# Tuning a nanobody against an E. coli transposase family protein

The nanobody covered a mostly helical surface on its target, a transposase family protein from Escherichia coli (possibly a single domain of it). The site spanned the N-terminal helix, a central helix-loop-helix stretch and the C-terminal end, mixing aliphatic and aromatic side chains with a few charged ones. All structures and binding effects here were computed, so however plausible, they remain predictions.

Target sequence: MELKKLMEHISIIPDYRQAWKVEHKLSDILLLTICAVISGAEGWEDIEDLGETHLNFLKQYGDFENGIPVHDTIARVVAGAYTLL

Starting nanobody: QVQLQESGGGLVQAGGSLRLSCAASGIGPSLKFLAWYRQTPGKQRERIAIILILGFTLYVDSVKGRFTISRDDAKNTMYLQMNSLIPEDTAVYYCNLIDLGPSGMTHFWGRGTQVTVSS

Modelled complex:
């Protein structure tokens, strides 16, 4: 997988949430979502567990020093980003 | 409701080519990942190709260089071009749509299409 190339492209997507301070960047949430789906996530609830399981890998490409966002946050952010993608 | 219908399967000689289609209906405005899986009797379904965001694609090693996944958004259709087929590619092929909506992530599956590669 050429994850570095993917991260280069998603990191330039504007974060539509810019008016309020956020704990996780849009690009990091998209990375988490992609990795979780590739790893077999069947729902947003699975993403938290899969994110924790693959945390060391995720840290190589994104900022997860504050851990994994809750799944409701992930779902809302991804749904809000649809028109940018 | 979302519905997926595969077509284009069949019998082909080794070395030949097939193009699978997956027509989607009932889809709404949301981020989606699209994938092809295959399954042989007695084994679990295996994802062989996936389209992620921004046109990025991934393949398992056994099909890389021979298979190409693509999509036509105007037709709501996904494709799998299969070249240089070998008997080991014999399987039921399923299309998969992963809807990344705000109220839930949902996998949708087609009914499958048989591909048989004769030696």
């Amino acid at each position: 997988m050429e994850l570095k190339k993917l991260m280069e492209h998603i990191s330039i997507i504007p974060d539509y949430r810019q008016a309020w301070k956020v704990e996780h960047k849009l690009s990091d949430i998209l990375l988490l979502t992609i990795c979780a789906v590739i790893s077999g996530a069947e729902g947003w609830e699975d993403i938290e567990d899969l994110g924790e399981t693959h945390l060391n890998f995720l840290k190589q490409y994104g900022d997860f020093e504050n851990g994994i966002p809750v799944h409701d946050t992930i779902a809302r952010v991804v749904a809000g980003a649809y028109t940018l993608l | 409701q979302v519905q997926l219908q595969e077509s284009g399967g069949g019998l082909v000689q080794a070395g030949g080519s097939l193009r699978l289609s997956c027509a989607a209906s009932g889809i709404g405005p949301s981020l989606k990942f699209l994938a092809w899986y295959r399954q042989t009797p007695g084994k679990q379904r295996e994802r062989i190709a996936i389209i992620l965001i921004l046109g990025f694609t991934l393949y398992v090693d056994s099909v890389k260089g021979r298979f190409t996944i693509s999509r036509d958004d105007a037709k709501n259709t996904m494709y799998l071009q299969m070249n240089s087929l070998i008997p080991e590619d014999t399987a039921v092929y399923y299309c998969n749509l992963i809807d990344l909506g705000p109220s839930g992530m949902t996998h949708f599956w087609g009914r499958g299409t048989q591909v048989t590669v004769s030696s």

Numbering is sequential along each chain rather than by an antibody scheme. Each variant was built on and compared with the best design so far, called the parent. Mutated residues always belong to the nanobody.

## 1. L54Y

L54 in CDR2 rested against target H9 and I10. Tyrosine there was predicted to be harmless, with no gain. It kept both partners and reached target I13, so the site apparently had room for a ring but little use for one. The parent was retained.

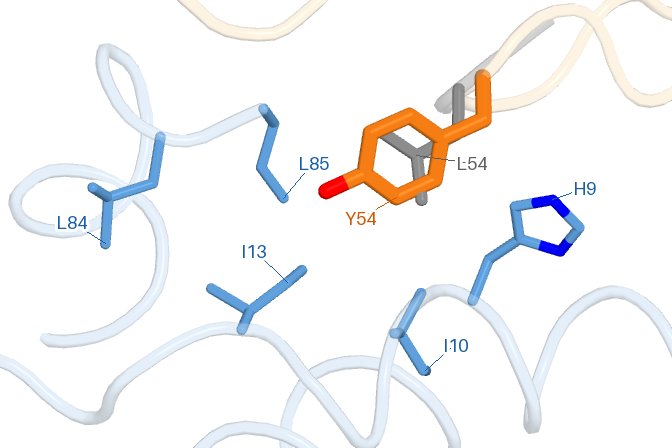
L54Y is shown with the old side chain in gray, the new one in orange, and target H9, I10, I13, L84 and L85 in blue. In every panel, a dashed line is a polar contact in that particular model; the discussion ignores those that don't recur across predictions.

## 2. L31I/I98M/M105L

L31 in CDR1 touched target L85. In CDR3, I98 grazed target V37, while M105 lay against target V37, A41, G43, W44 and I47. Predicted binding hardly changed, and the parent stayed.

I31 added target V78, A81 and Y82, and M98 settled onto target V37, but L105 kept only target G43 and I47. The additions and losses may have cancelled.

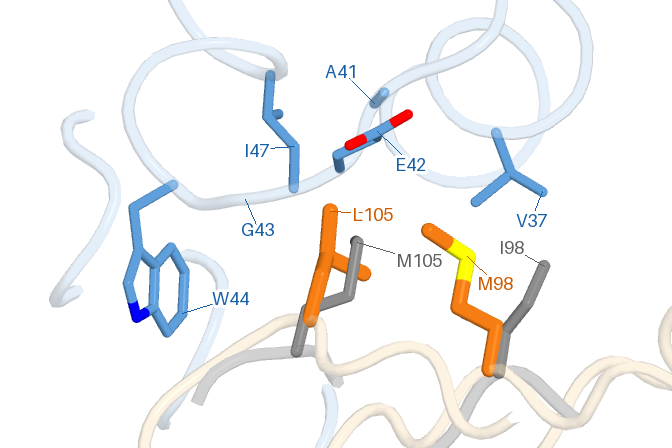
M105L and I98M are shown with target V37, A41, G43, W44 and I47.

## 3. L31V/F56V/L100V

Valine replaced L31 beside target L85, F56 along target K5, L6 and H9, and L100 against target T33 and W44. The result was a large predicted loss. No reliable bound arrangement emerged, perhaps because shortening side chains in all three CDRs removed too much nonpolar surface.

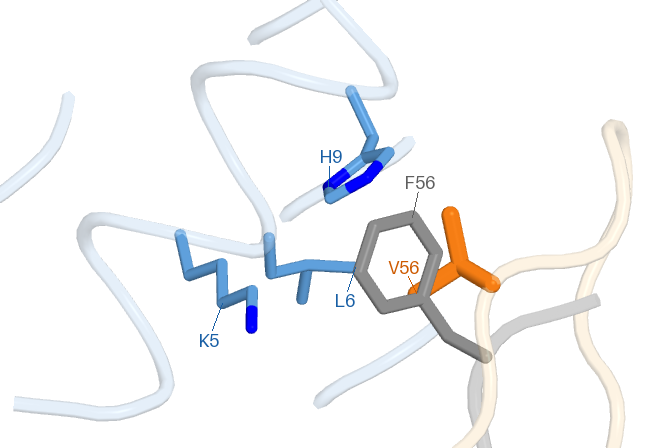
F56V is shown beside target K5, L6 and H9.

## 4. L31Y

L31, the neighbour of target L85, became tyrosine. The modelled interface was about as good as before, so the mutation was not kept. The ring touched both target Y82 and L85, and nanobody L54 gained a backbone hydrogen bond to the latter. Extra bulk seemed to fit, although more contacts brought no clear benefit.

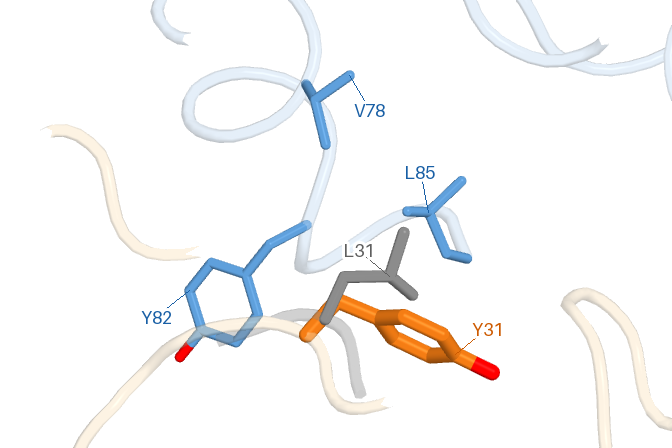
L31Y is shown with target V78, Y82 and L85.

## 5. S30Y/P102L/H107D

S30 brushed target Y82 and P102 sat on target A79. H107 touched target E42 and hydrogen-bonded to the backbone of target A41. The variant was predicted to weaken binding.

Y30 and L102 kept the old contacts, but D107 had no steady partner, and nanobody M105 lost target A41. Aspartate was a plausible cause, since it cannot normally donate a side-chain hydrogen bond and may have been repelled by target E42.

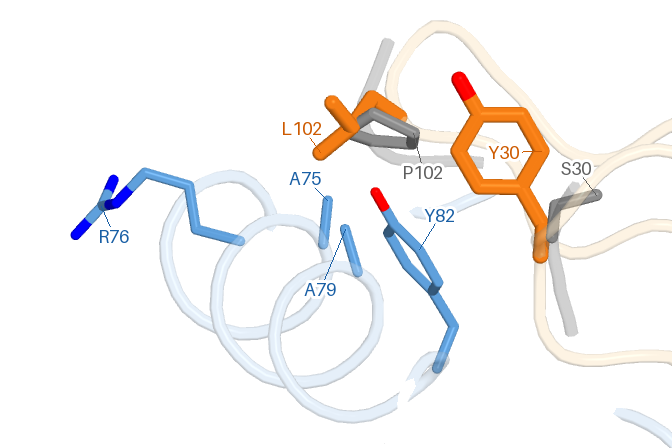
P102L and S30Y are shown with target A75, R76, A79 and Y82.

## 6. F33N/F56W/P102M

F33 covered target I34 and V37, F56 lined target K5, L6 and H9, and P102 met target A79. Together the mutations were predicted to be very harmful, and the complex could not be modelled with confidence. A polar asparagine facing aliphatic residues, or an oversized tryptophan against the helix, could have been responsible.

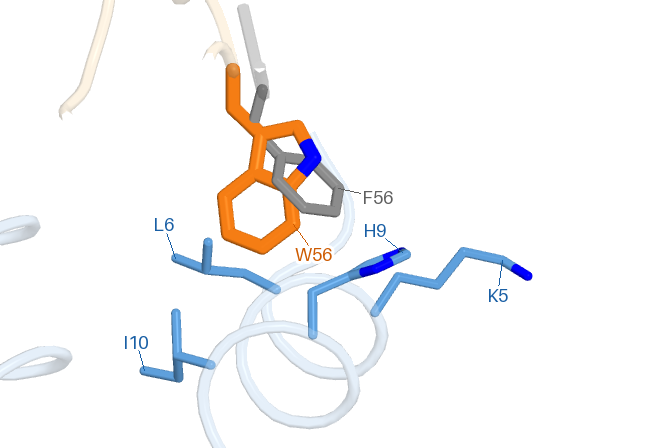
F56W is shown beside target K5, L6, H9 and I10.

## 7. F33L/L54V/L58Y

In the parent, F33 contacted target I34 and V37, L54 target H9 and I10, and L58 target M1 and I38. The modelled interface deteriorated.

L33 kept only target V37, V54 touched target H9 and I13, and Y58 touched target E2 and I38. The unmutated nanobody I53 came away from target I10 and I34, suggesting that CDR2 sat less snugly on the hydrophobic patch.

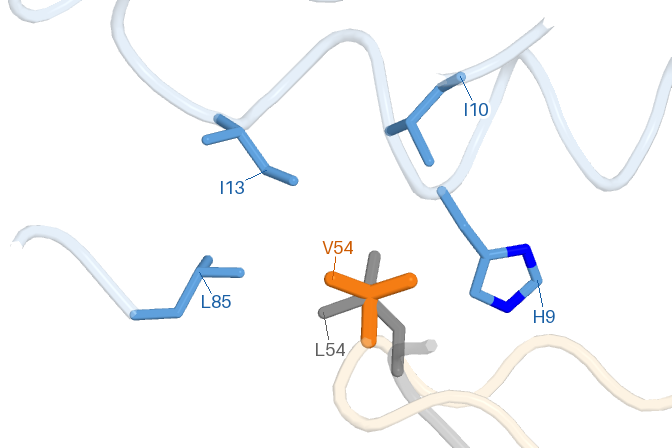
L54V is shown with target H9, I10, I13 and L85.

## 8. L31G

Glycine removed the side chain with which L31 touched target L85. This alone was predicted to weaken binding greatly, and no dependable complex was obtained. Since isoleucine and tyrosine had been tolerated, the position probably needed bulk, either to cover the target's C-terminal end or to keep CDR1 in shape.

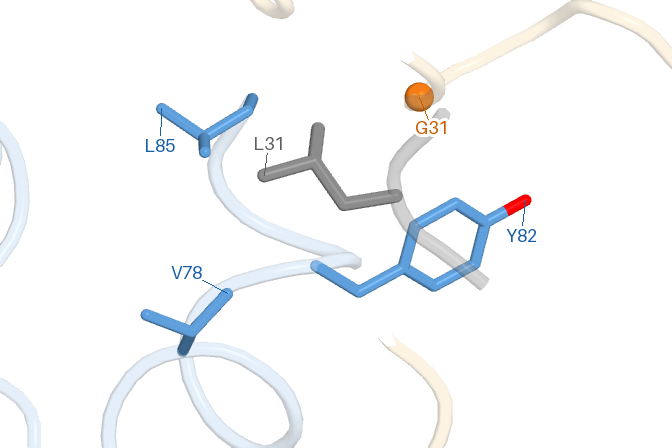
L31G is shown laid onto the parent's pose, with target V78, Y82 and L85.

## 9. P29I/I53V/G104T

P29 leaned on target Y82, I53 nestled among target I10, I34 and L85, and G104 skimmed target W44. A large predicted loss followed, with no trustworthy placement of the nanobody. Valine may have been too short to bridge its partners, while replacing proline and glycine may have reshaped the loops.

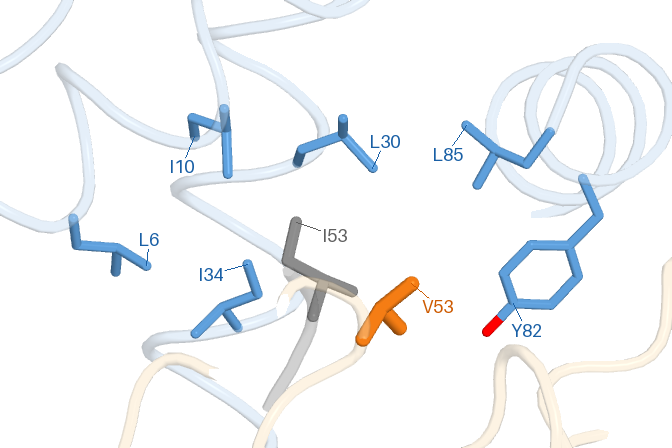
I53V is shown among target L6, I10, L30, I34, Y82 and L85.

## 10. P29A

P29, against target Y82, became alanine. The change was predicted to be neutral, and the starting design remained the parent. Alanine only grazed the tyrosine, which suggested that neither this contact nor proline's rigidity contributed much.

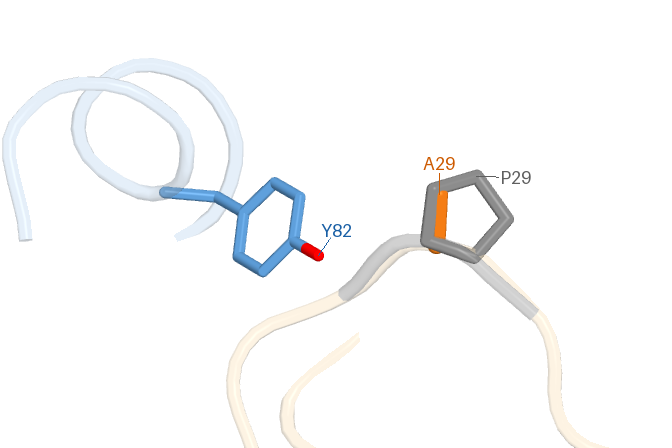
P29A is shown next to target Y82.

## 11. L52V

L52 in CDR2 lay against target I34. Shortening it to valine was predicted to strengthen binding, and this variant became the parent.

V52 still touched target I34, while nanobody M105 lost target I47 and H107 lost target E42, so the contacts did not explain the gain. Possibly the β-branched valine better suited the strand leading into the loop.

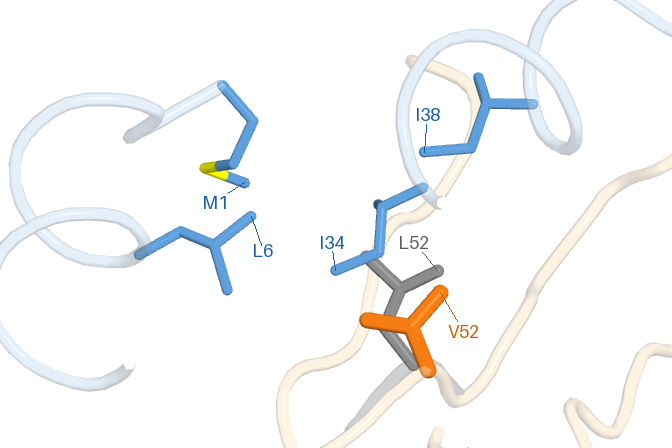
L52V is shown with target M1, L6, I34 and I38.

## 12. P29K/S30R/I53L

In the new parent, P29 and S30 lightly touched target Y82, and I53 sat among target I10, L30, I34 and L85. The modelled interface deteriorated sharply.

R30 and nanobody L31 now lay on target Y82, with K29 still marginal, but L53 retained only target I34. Leucine matches isoleucine in size and differs in branching, so shape may have mattered at 53.

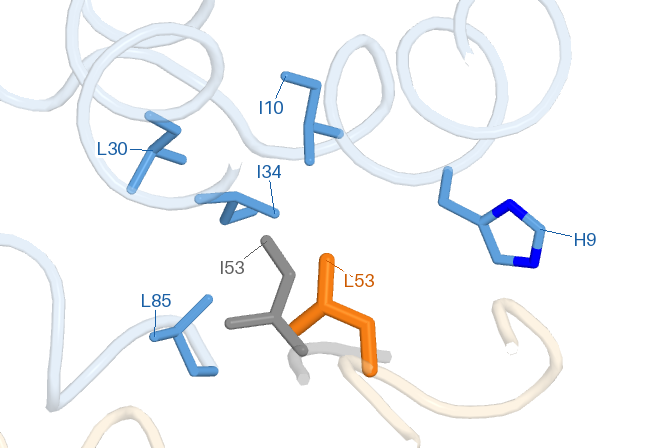
I53L is shown among target H9, I10, L30, I34 and L85.

## 13. F33I/L54R/P102E

F33 contacted target I34 and V37, L54 target H9, I10 and I13, and P102 target A79. The combination was predicted to be helpful and was carried forward with L52V.

I33 kept only target V37. R54 touched target I13 and hydrogen-bonded to the backbone of target L84, while E102 spread across target A75, R76 and A79. The new hydrogen bond, or an acid near the positive target R76, might have helped, but neither was tested alone.

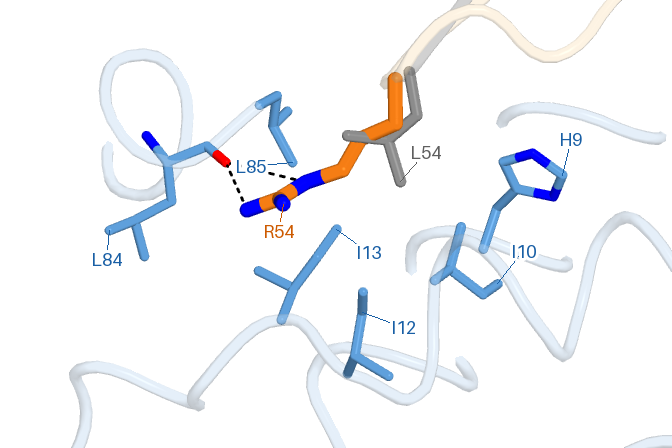
L54R is shown with target H9, I10, I13, L84 and L85.

## 14. S30A/L58P/G104Y

S30 and G104 made glancing contact with target Y82 and W44 respectively, while L58 rested on target E2 and I38. Predicted binding weakened greatly.

A30 and Y104 remained peripheral, and P58 only brushed target E2. Despite some new contacts elsewhere, nanobody I53 gave up target I10, I34 and L85 for target H9. Proline, which lacks a backbone NH, may have distorted the strand supporting CDR2.

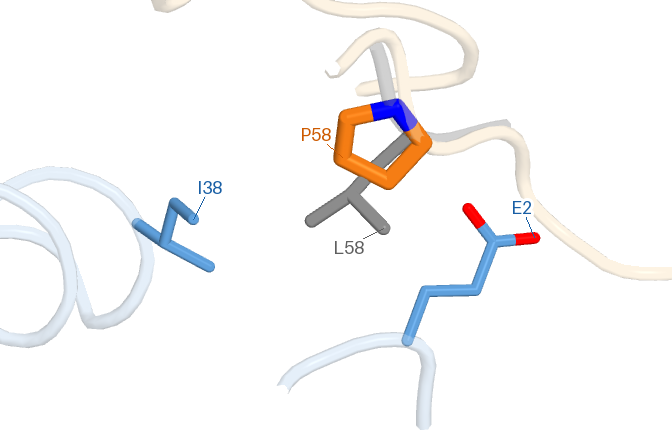
L58P is shown with target E2 and I38.

## 15. P29F/R54L/F56Y

P29 touched target Y82, R54 engaged target I13 and the L84 backbone, and F56 lined target E2, K5, L6 and H9. The predicted loss was large, and the binding geometry was too uncertain to interpret. Leucine could not have made arginine's side-chain hydrogen bond, and added bulk at 29 or 56 may also have interfered.

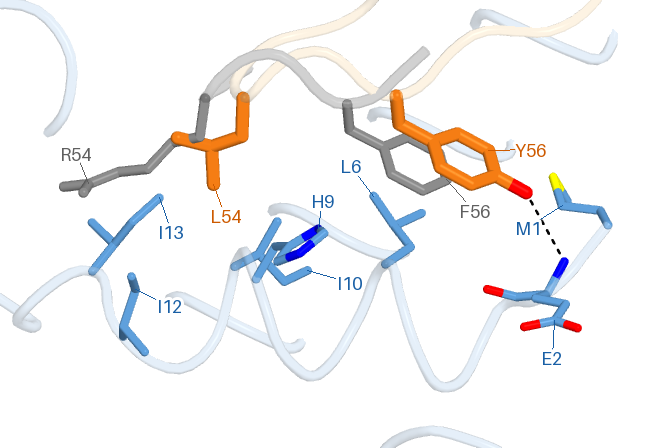
F56Y and R54L are shown with target E2, L6, H9, I10 and I13.

## 16. L31F/F56L/G101F

L31 met target L85, F56 lay along target E2, K5, L6 and H9, and the backbone of G101 hydrogen-bonded to target W44. The modelled interface improved, and all three mutations were kept.

F31 covered target Y82 and L85, and L56 held target K5, L6 and H9. F101 preserved the backbone bond to target W44, which nanobody E102 now also made. Nanobody V52 gained target I38, and I53 traded target L85 for L6. A smaller residue at 56 may have let CDR2 settle closer, though the individual contributions remained unresolved.

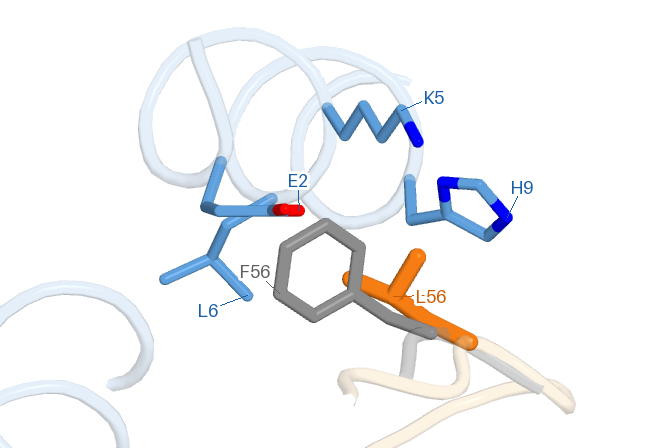
F56L is shown beside target E2, K5, L6 and H9.

## The final design and what the target wants

The best design carried L31F/F33I/L52V/L54R/F56L/G101F/P102E. Its complex was modelled confidently, with a large predicted gain over the start.

Final nanobody: QVQLQESGGGLVQAGGSLRLSCAASGIGPSFKILAWYRQTPGKQRERIAIIVIRGLTLYVDSVKGRFTISRDDAKNTMYLQMNSLIPEDTAVYYCNLIDLFESGMTHFWGRGTQVTVSS

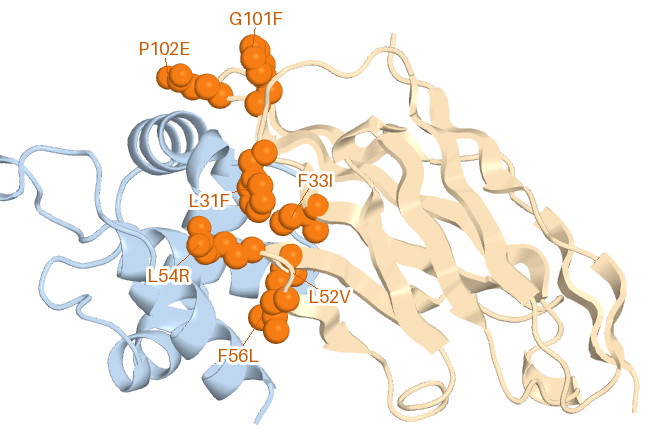
The whole final complex is shown with the target in pale blue, the nanobody in pale orange and the mutated side chains as orange spheres.

The predictions favored a hydrophobic centre of branched side chains: nanobody I33, V52, I53 and L56 against target L6, I10, I34, V37 and I38. Isoleucine seemed especially suited to 53, and each modelled variant that lost its contact with target I10 fared worse. Position 31 needed a substantial aliphatic or aromatic side chain near target L85.

Around that centre, the favored design made polar contacts. Nanobody R47, R54 and H107 hydrogen-bonded to the target backbone at I38, L84 and A41, and the CDR3 backbone bonded to target W44, which nanobody L100 and M105 flanked. Nanobody E102 lay beside target R76, and framework K64 formed a salt bridge with target E2.

The clearest thing to avoid was glycine at 31. More tentatively, because they came in combinations, the predictions disfavored asparagine at 33, valine or leucine at 53, valine or larger aromatics at 56, proline at 58 and aspartate at 107.